The starting design was an antibody Fv placed against an acyl carrier protein (ACP) from Mycoplasmatota, a member of a family of small proteins that carry growing fatty acid chains.

Target sequence: MENVKAKIIENFTRLARKKVVETDVVKDLKIDSLDLAEIIVLAEEEFNISISDQELMQIVTVQDVVDLVLSKV

Starting design: VH: EVKLVESGGGLVKPGGSLKLSCAASGFTVSDNRMSWVRQTPEKRLEWVVSISKSGSILYLDSVKGRFTVSRDNARNILYLQMTSLRSEDTAMYFCARHGSLDPDGYTGMDVWGAGTSVTVSS VL: DVLMTQTPLSLPVSLGDQASISCRSSQTIPENNDLYNLDWFLQKPGQSPKLLIYKVSNRASGVPDRFSGSGSGTDFTLKISRVEAEDLGVYYCFQSFLHSGTFGGGTKLEIK

No laboratory test lies behind what follows: the structures and all effects on binding were predicted by computer. Numbering runs sequentially along each chain rather than by an antibody scheme. Binder residues are marked heavy or light, and unmarked residues belong to the target.

The heavy chain surrounded the target's helical L34 with heavy R33, S50, S52, S56 and L58. Its CDR-H2 serines hydrogen-bonded to D35 and E38, while heavy R33 formed a salt bridge with D32. The light chain lay alongside, with CDR-L1 spanning K27, L36 and M57, and CDR-L3 resting against L36, A37, D53, L56 and M57.

The first variant was heavy S54→Y + light P30→I + light D34→R. The serine had hydrogen-bonded to D35, the proline had touched M57, and the aspartate had formed a salt bridge with K27. Computed binding fell sharply, and the variant could not be placed reliably. An arginine facing K27 may have been repelled, but the three swaps could not be separated.

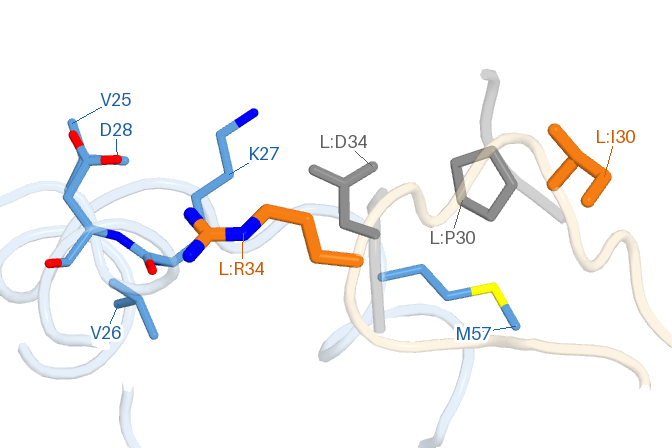
Light D34→R and P30→I are laid onto the earlier pose near target K27 and M57, with old side chains gray, new ones orange and target residues blue. Dashes in these pictures mark polar contacts in a single prediction; the text goes by what most predictions agree on, which may be fewer bonds.

Heavy R33→K changed the CDR-H1 arginine that paired with D32, hydrogen-bonded to S33 and touched L34. Computed binding stayed about level, and the starting design was retained. Lysine kept only the L34 contact, which suggested that the arginine's polar bonds were dispensable here.

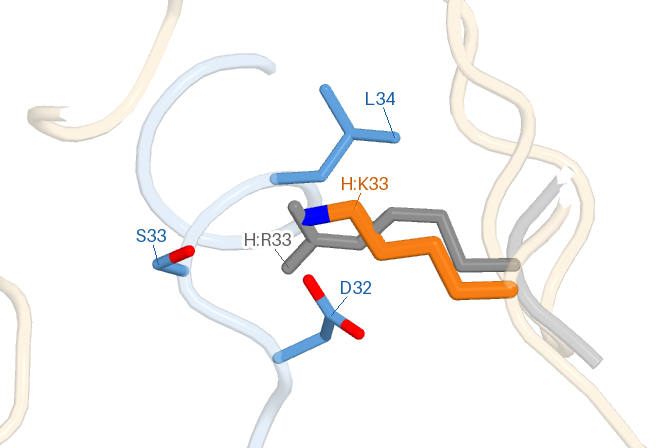
Heavy R33→K is shown with target D32, S33 and L34.

Heavy R33→Y + heavy S56→G + light P30→N changed that arginine again, along with the serine bonded to D35 and E38 and the proline against M57. This was expected to be a much weaker binder, and no dependable pose emerged. Glycine has no hydroxyl to offer the two acids, which was one possible cause.

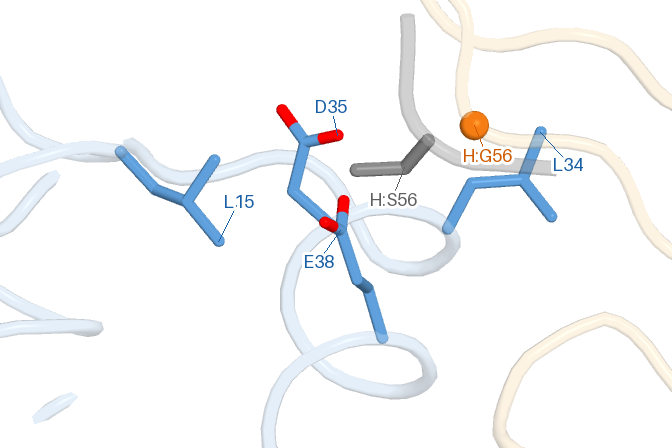
Heavy S56→G is shown with target L34, D35 and E38.

In heavy S54→R + light D34→I + light L35→Y, the old residues had been hydrogen-bonded to D35, paired with K27 and in contact with L36, respectively. Computed binding went up, and this became the best design so far. Heavy R54 lay against D35 and R17, despite the latter's like charge, and hydrogen-bonded to the L15 backbone. Light I34 still touched K27. Light Y35 spread across V26, D32, S33 and L36 and hydrogen-bonded to the I31 backbone. The longer side chains probably helped by covering more surface and reaching backbone groups, though the gain belonged to the set.

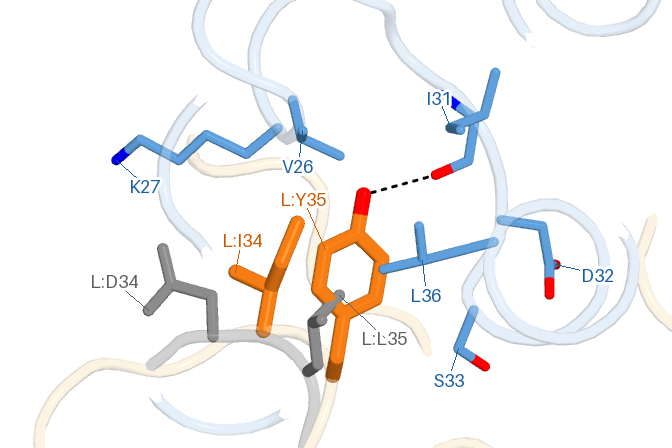
Light L35→Y and D34→I are shown with target V26, K27, I31, D32, S33 and L36.

Next came heavy S50→G + heavy L58→R + light Y35→W. Both heavy residues had touched L34, and the tyrosine had held the stretch around I31. The variant was expected to be a weaker binder and was dropped. Heavy G50 hardly reached L34, heavy R58 touched L34 and A37, and heavy S56 lost its bond to E38. Light W35 shifted toward L56, M57 and I59, bonding to the L56 backbone instead. Its new contacts apparently did not make up for what the set gave away.

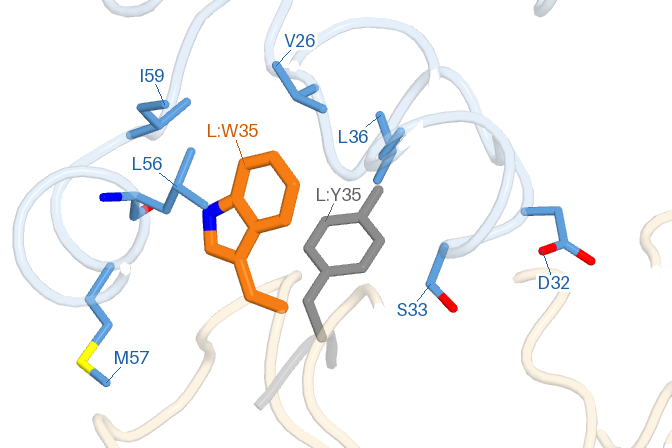
Light Y35→W is shown with target D32, S33, L36, L56, M57 and I59.

Light I34→F put a ring in place of the isoleucine resting on K27. Computed binding hardly moved, so isoleucine stayed. Phenylalanine touched the same lysine, and its extra bulk seemed to find nothing further to grip.

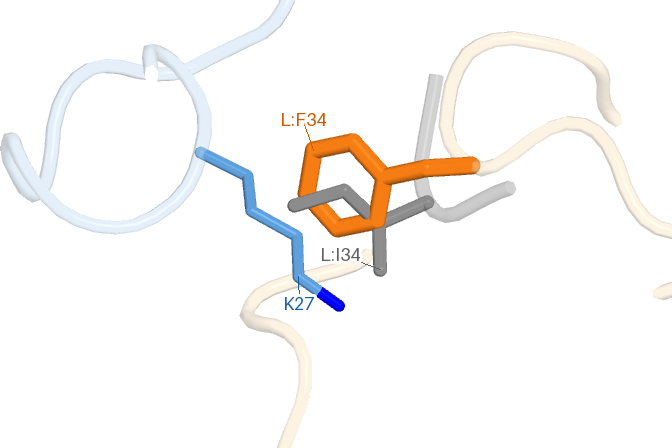
Light I34→F is shown beside target K27.

Heavy G105→Y + heavy Y106→T + light H99→R altered two CDR-H3 residues without steady target contacts and a CDR-L3 histidine that touched L56. The result was expected to be a stronger binder and became the best design so far. Light R99 formed salt bridges with E44 and D53, hydrogen-bonded to the I51 backbone and touched A37. Heavy Y105 made no lasting contact and heavy T106 only grazed D32, although nearby heavy D104 gained a salt bridge with K30. A long, positive side chain suited the two acids, making the arginine the likeliest contributor, though it was not tested alone.

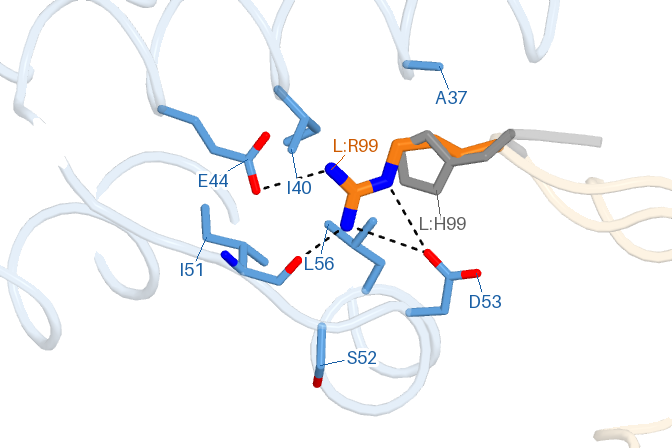
Light H99→R is shown with target A37, E44, I51, D53 and L56.

Heavy S52→A + heavy R54→Y + heavy L58→F reworked CDR-H2, where the serine had bonded to D35, the arginine had lain against R17 and D35, and the leucine had touched L34. Computed binding went down, and the swaps were discarded. Heavy A52 could not make the hydrogen bond, heavy Y54 touched only R17, and heavy F58 met L34 and A37. Taking partners away from D35 was a plausible cost.

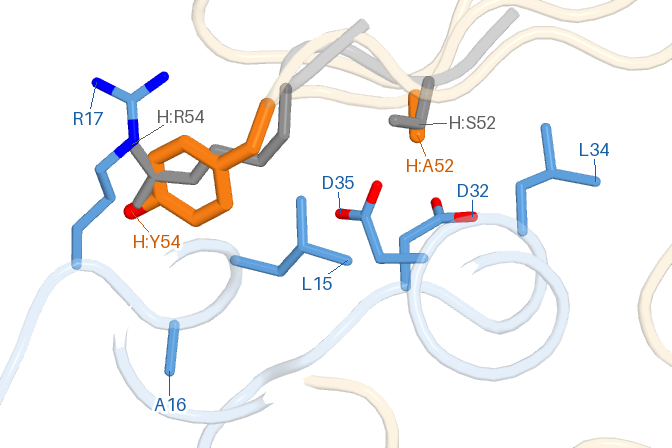
Heavy R54→Y and S52→A are shown with target R17, D32, L34 and D35.

Heavy Y105→G reverted the tyrosine that had no steady target contact. Computed binding was essentially unchanged, and the tyrosine was kept. Glycine made no steady contact either, and the salt bridge from heavy D104 to K30 disappeared. The earlier gain therefore probably came from light R99, heavy T106 or both.

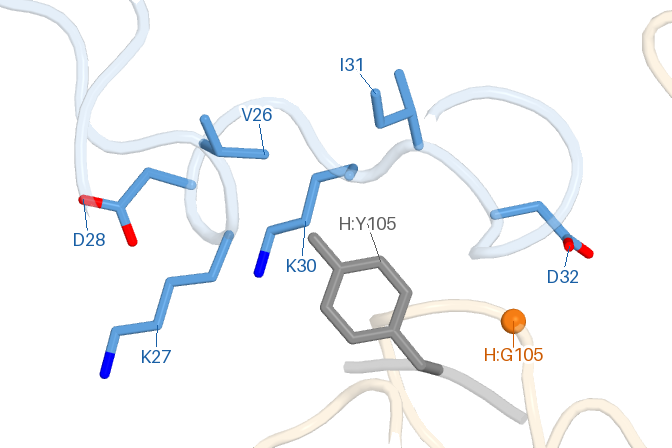
Heavy Y105→G is shown near target K27, K30 and D32.

Light N33→S shortened an asparagine that was hydrogen-bonded to the M57 backbone. The variant was expected to bind about as well and was not adopted. Serine lost the bond, which evidently added little.

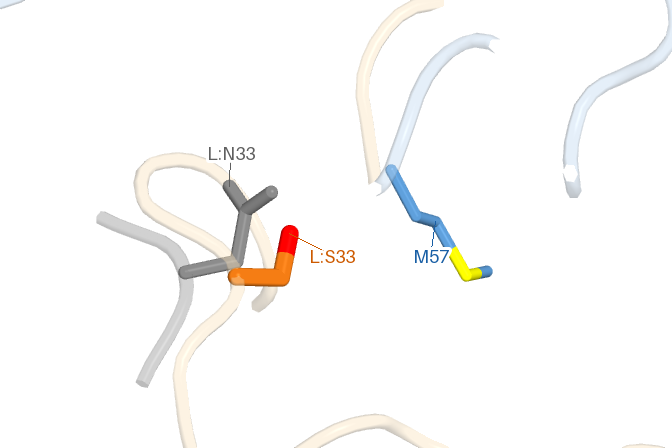
Light N33→S is shown near target M57.

In heavy R54→D + heavy S56→H + light F97→L, the arginine had lain against R17 and D35, the serine had bonded to D35 and E38, and the phenylalanine had touched L56 and M57. Computed binding dropped steeply. Heavy D54 gained a salt bridge with R17 but brought negative charge close to D35. Heavy H56 bonded to D35 but not E38, and light L97 touched only M57. Pairing with R17 seemed poor compensation for disturbing the acidic patch and shrinking the CDR-L3 contact.

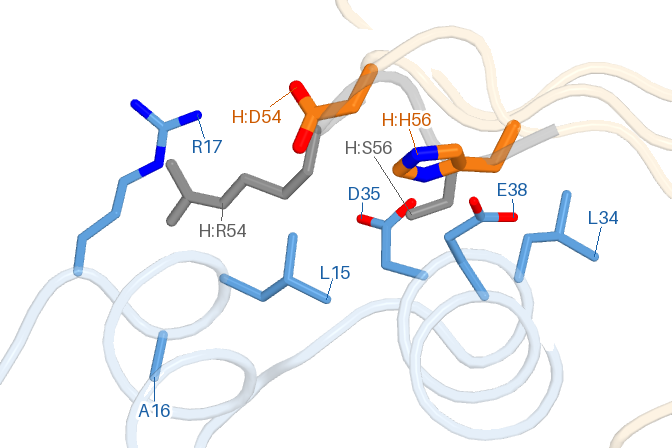
Heavy S56→H and R54→D are shown with target R17, L34, D35 and E38.

Heavy R33→H + heavy G55→H + heavy S56→H replaced the arginine against S33 and L34, a glycine that skimmed E38, and the serine bonded to D35 and E38. A much weaker binder was expected, and its placement on the target was uncertain. Neighboring rings may have crowded the CDR-H2 turn, but no reliable contacts were available to check this.

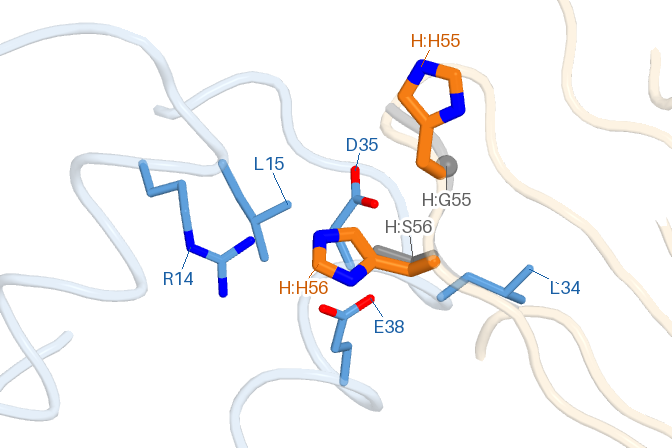
Heavy S56→H and G55→H are laid onto the earlier pose near target L34, D35 and E38.

Heavy I51→A + heavy S56→R + heavy Y105→F involved an isoleucine at the fringe of L34, the same serine, and the tyrosine without a steady partner. Computed binding went down by a wide margin. Heavy A51 remained marginal and heavy F105 had no steady contact. Heavy R56 touched L34 and E38 but made neither of the serine's hydrogen bonds, although heavy R54 gained a salt bridge with D35. Fit may have mattered more than complementary charge at heavy 56, and trimming the isoleucine could also have loosened the loop's support.

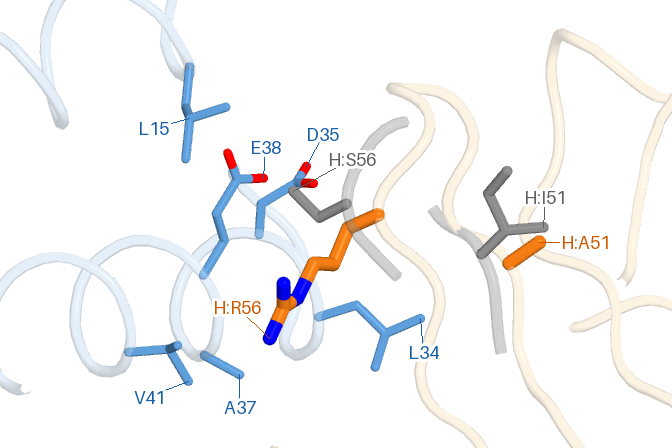
Heavy S56→R and I51→A are shown with target L34, D35, E38 and V41.

Light G101→H added a side chain at a CDR-L3 position with no steady target contact. This variant was expected to be a stronger binder and took over as the best design so far. The histidine only brushed L34, and the salt bridge from heavy D104 to K30 was lost. The gain came from this one swap, but the contacts did not explain it.

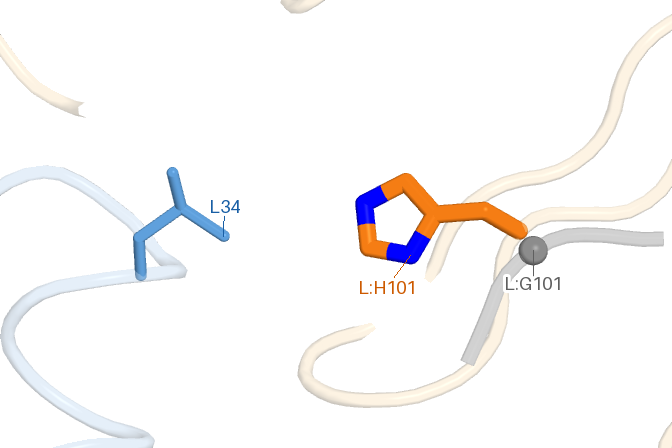
Light G101→H is shown near target L34.

Heavy I51→P + heavy Y105→F + light Y35→E changed the isoleucine bordering L34, the heavy tyrosine that now touched K30, and the light tyrosine that bonded to the I31 backbone and covered D32, S33 and L36. Computed binding was far lower. All three new residues made only glancing contacts. Light E35 gave up the ring's coverage and the backbone bond while placing an acid near D32, a likely penalty, and proline may also have distorted the start of CDR-H2.

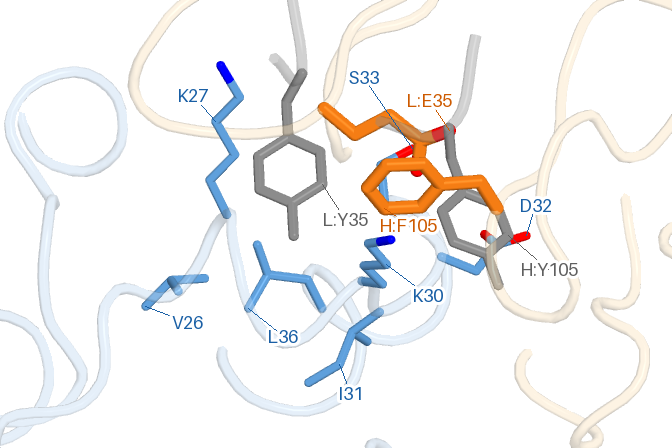
Light Y35→E and heavy Y105→F are shown with target K27, K30, I31, D32, S33 and L36.

Light T28→F enlarged a CDR-L1 residue that scarcely reached M57. Computed binding held steady, and threonine remained. The ring was just as peripheral, presumably too far out to matter.

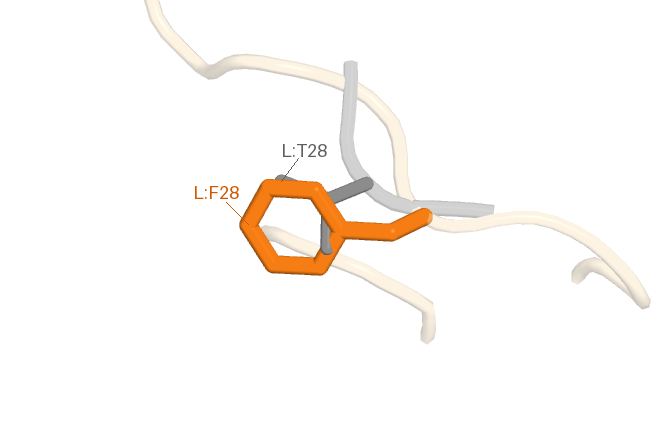
Light T28→F is shown with no target residue close enough to be drawn.

Light P30→I, this time alone, replaced the proline against M57. The variant was expected to be neither stronger nor weaker, and proline was kept. Isoleucine preserved the contact, so either nonpolar side chain seemed adequate. This hinted that the first variant's drop had come from its other swaps, although the surrounding design had since changed.

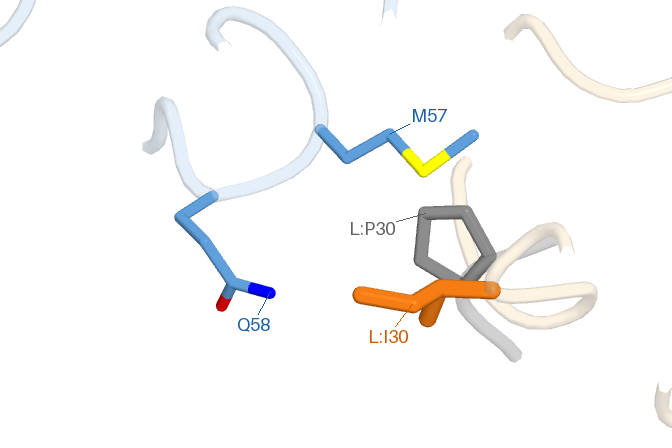
Light P30→I is shown with target M57 and Q58.

Heavy S56→T + light P30→A + light R99→I changed the serine bonded to D35 and E38, the proline against M57, and the arginine linked to E44, D53 and the I51 backbone. Computed binding went down, and the variant was set aside. Heavy T56 kept the serine's hydrogen bonds and light A30 still touched M57, whereas light I99 merely skimmed A37 and V41. Losing the arginine's polar network was the most likely cause.

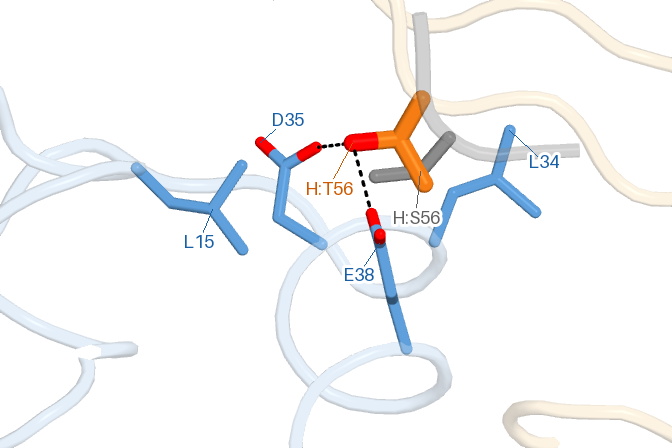
Heavy S56→T is shown with target L34, D35 and E38.

The best design overall was the one completed by light G101→H, which also carried heavy S54→R + heavy G105→Y + heavy Y106→T + light D34→I + light L35→Y + light H99→R. It was expected to be a much stronger binder than the start, though its interface was modelled with only moderate confidence.

Final design: VH: EVKLVESGGGLVKPGGSLKLSCAASGFTVSDNRMSWVRQTPEKRLEWVVSISKRGSILYLDSVKGRFTVSRDNARNILYLQMTSLRSEDTAMYFCARHGSLDPDYTTGMDVWGAGTSVTVSS VL: DVLMTQTPLSLPVSLGDQASISCRSSQTIPENNIYYNLDWFLQKPGQSPKLLIYKVSNRASGVPDRFSGSGSGTDFTLKISRVEAEDLGVYYCFQSFLRSHTFGGGTKLEIK

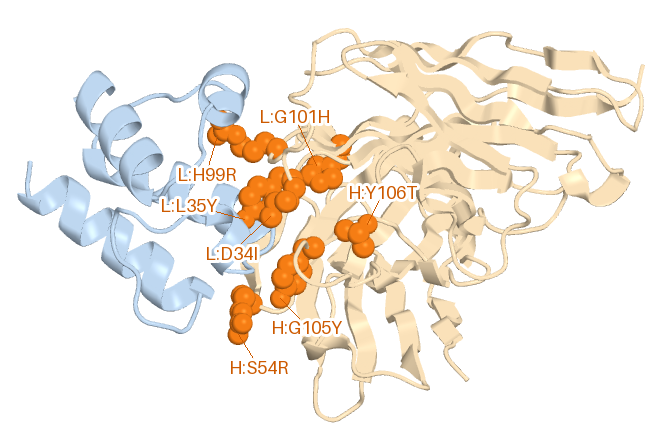
The whole final complex is shown with the target pale blue, the binder pale orange and side chains that differ from the start as orange spheres.

For this target, the predictions favored a binder that enclosed L34 and supplied hydrogen-bond donors or positive charge to the acids on either side of the interface. In CDR-H2, that meant small hydroxyl side chains at heavy 52 and 56 for D35 and E38, arginine at heavy 54, and heavy S50 and L58 against L34. In the light chain, they favored tyrosine at 35 along the stretch from I31 to L36, arginine at 99 for E44 and D53, and nonpolar light F97 and L98 against L36, L56 and M57. Histidine at light 101 was also favored, for reasons that remained unclear. Heavy 33 and 105 and light 28, 30, 33 and 34 each tolerated a single swap with little computed change.

The predictions argued against acids at heavy 54 or light 35, near D35 and D32, against glycine or bulky residues at heavy 56, and against replacing light R99 with a short nonpolar side chain. Those warnings, like the preferences for heavy R54 and light Y35 and R99, rested on variants with several swaps, so the share of each remained an inference.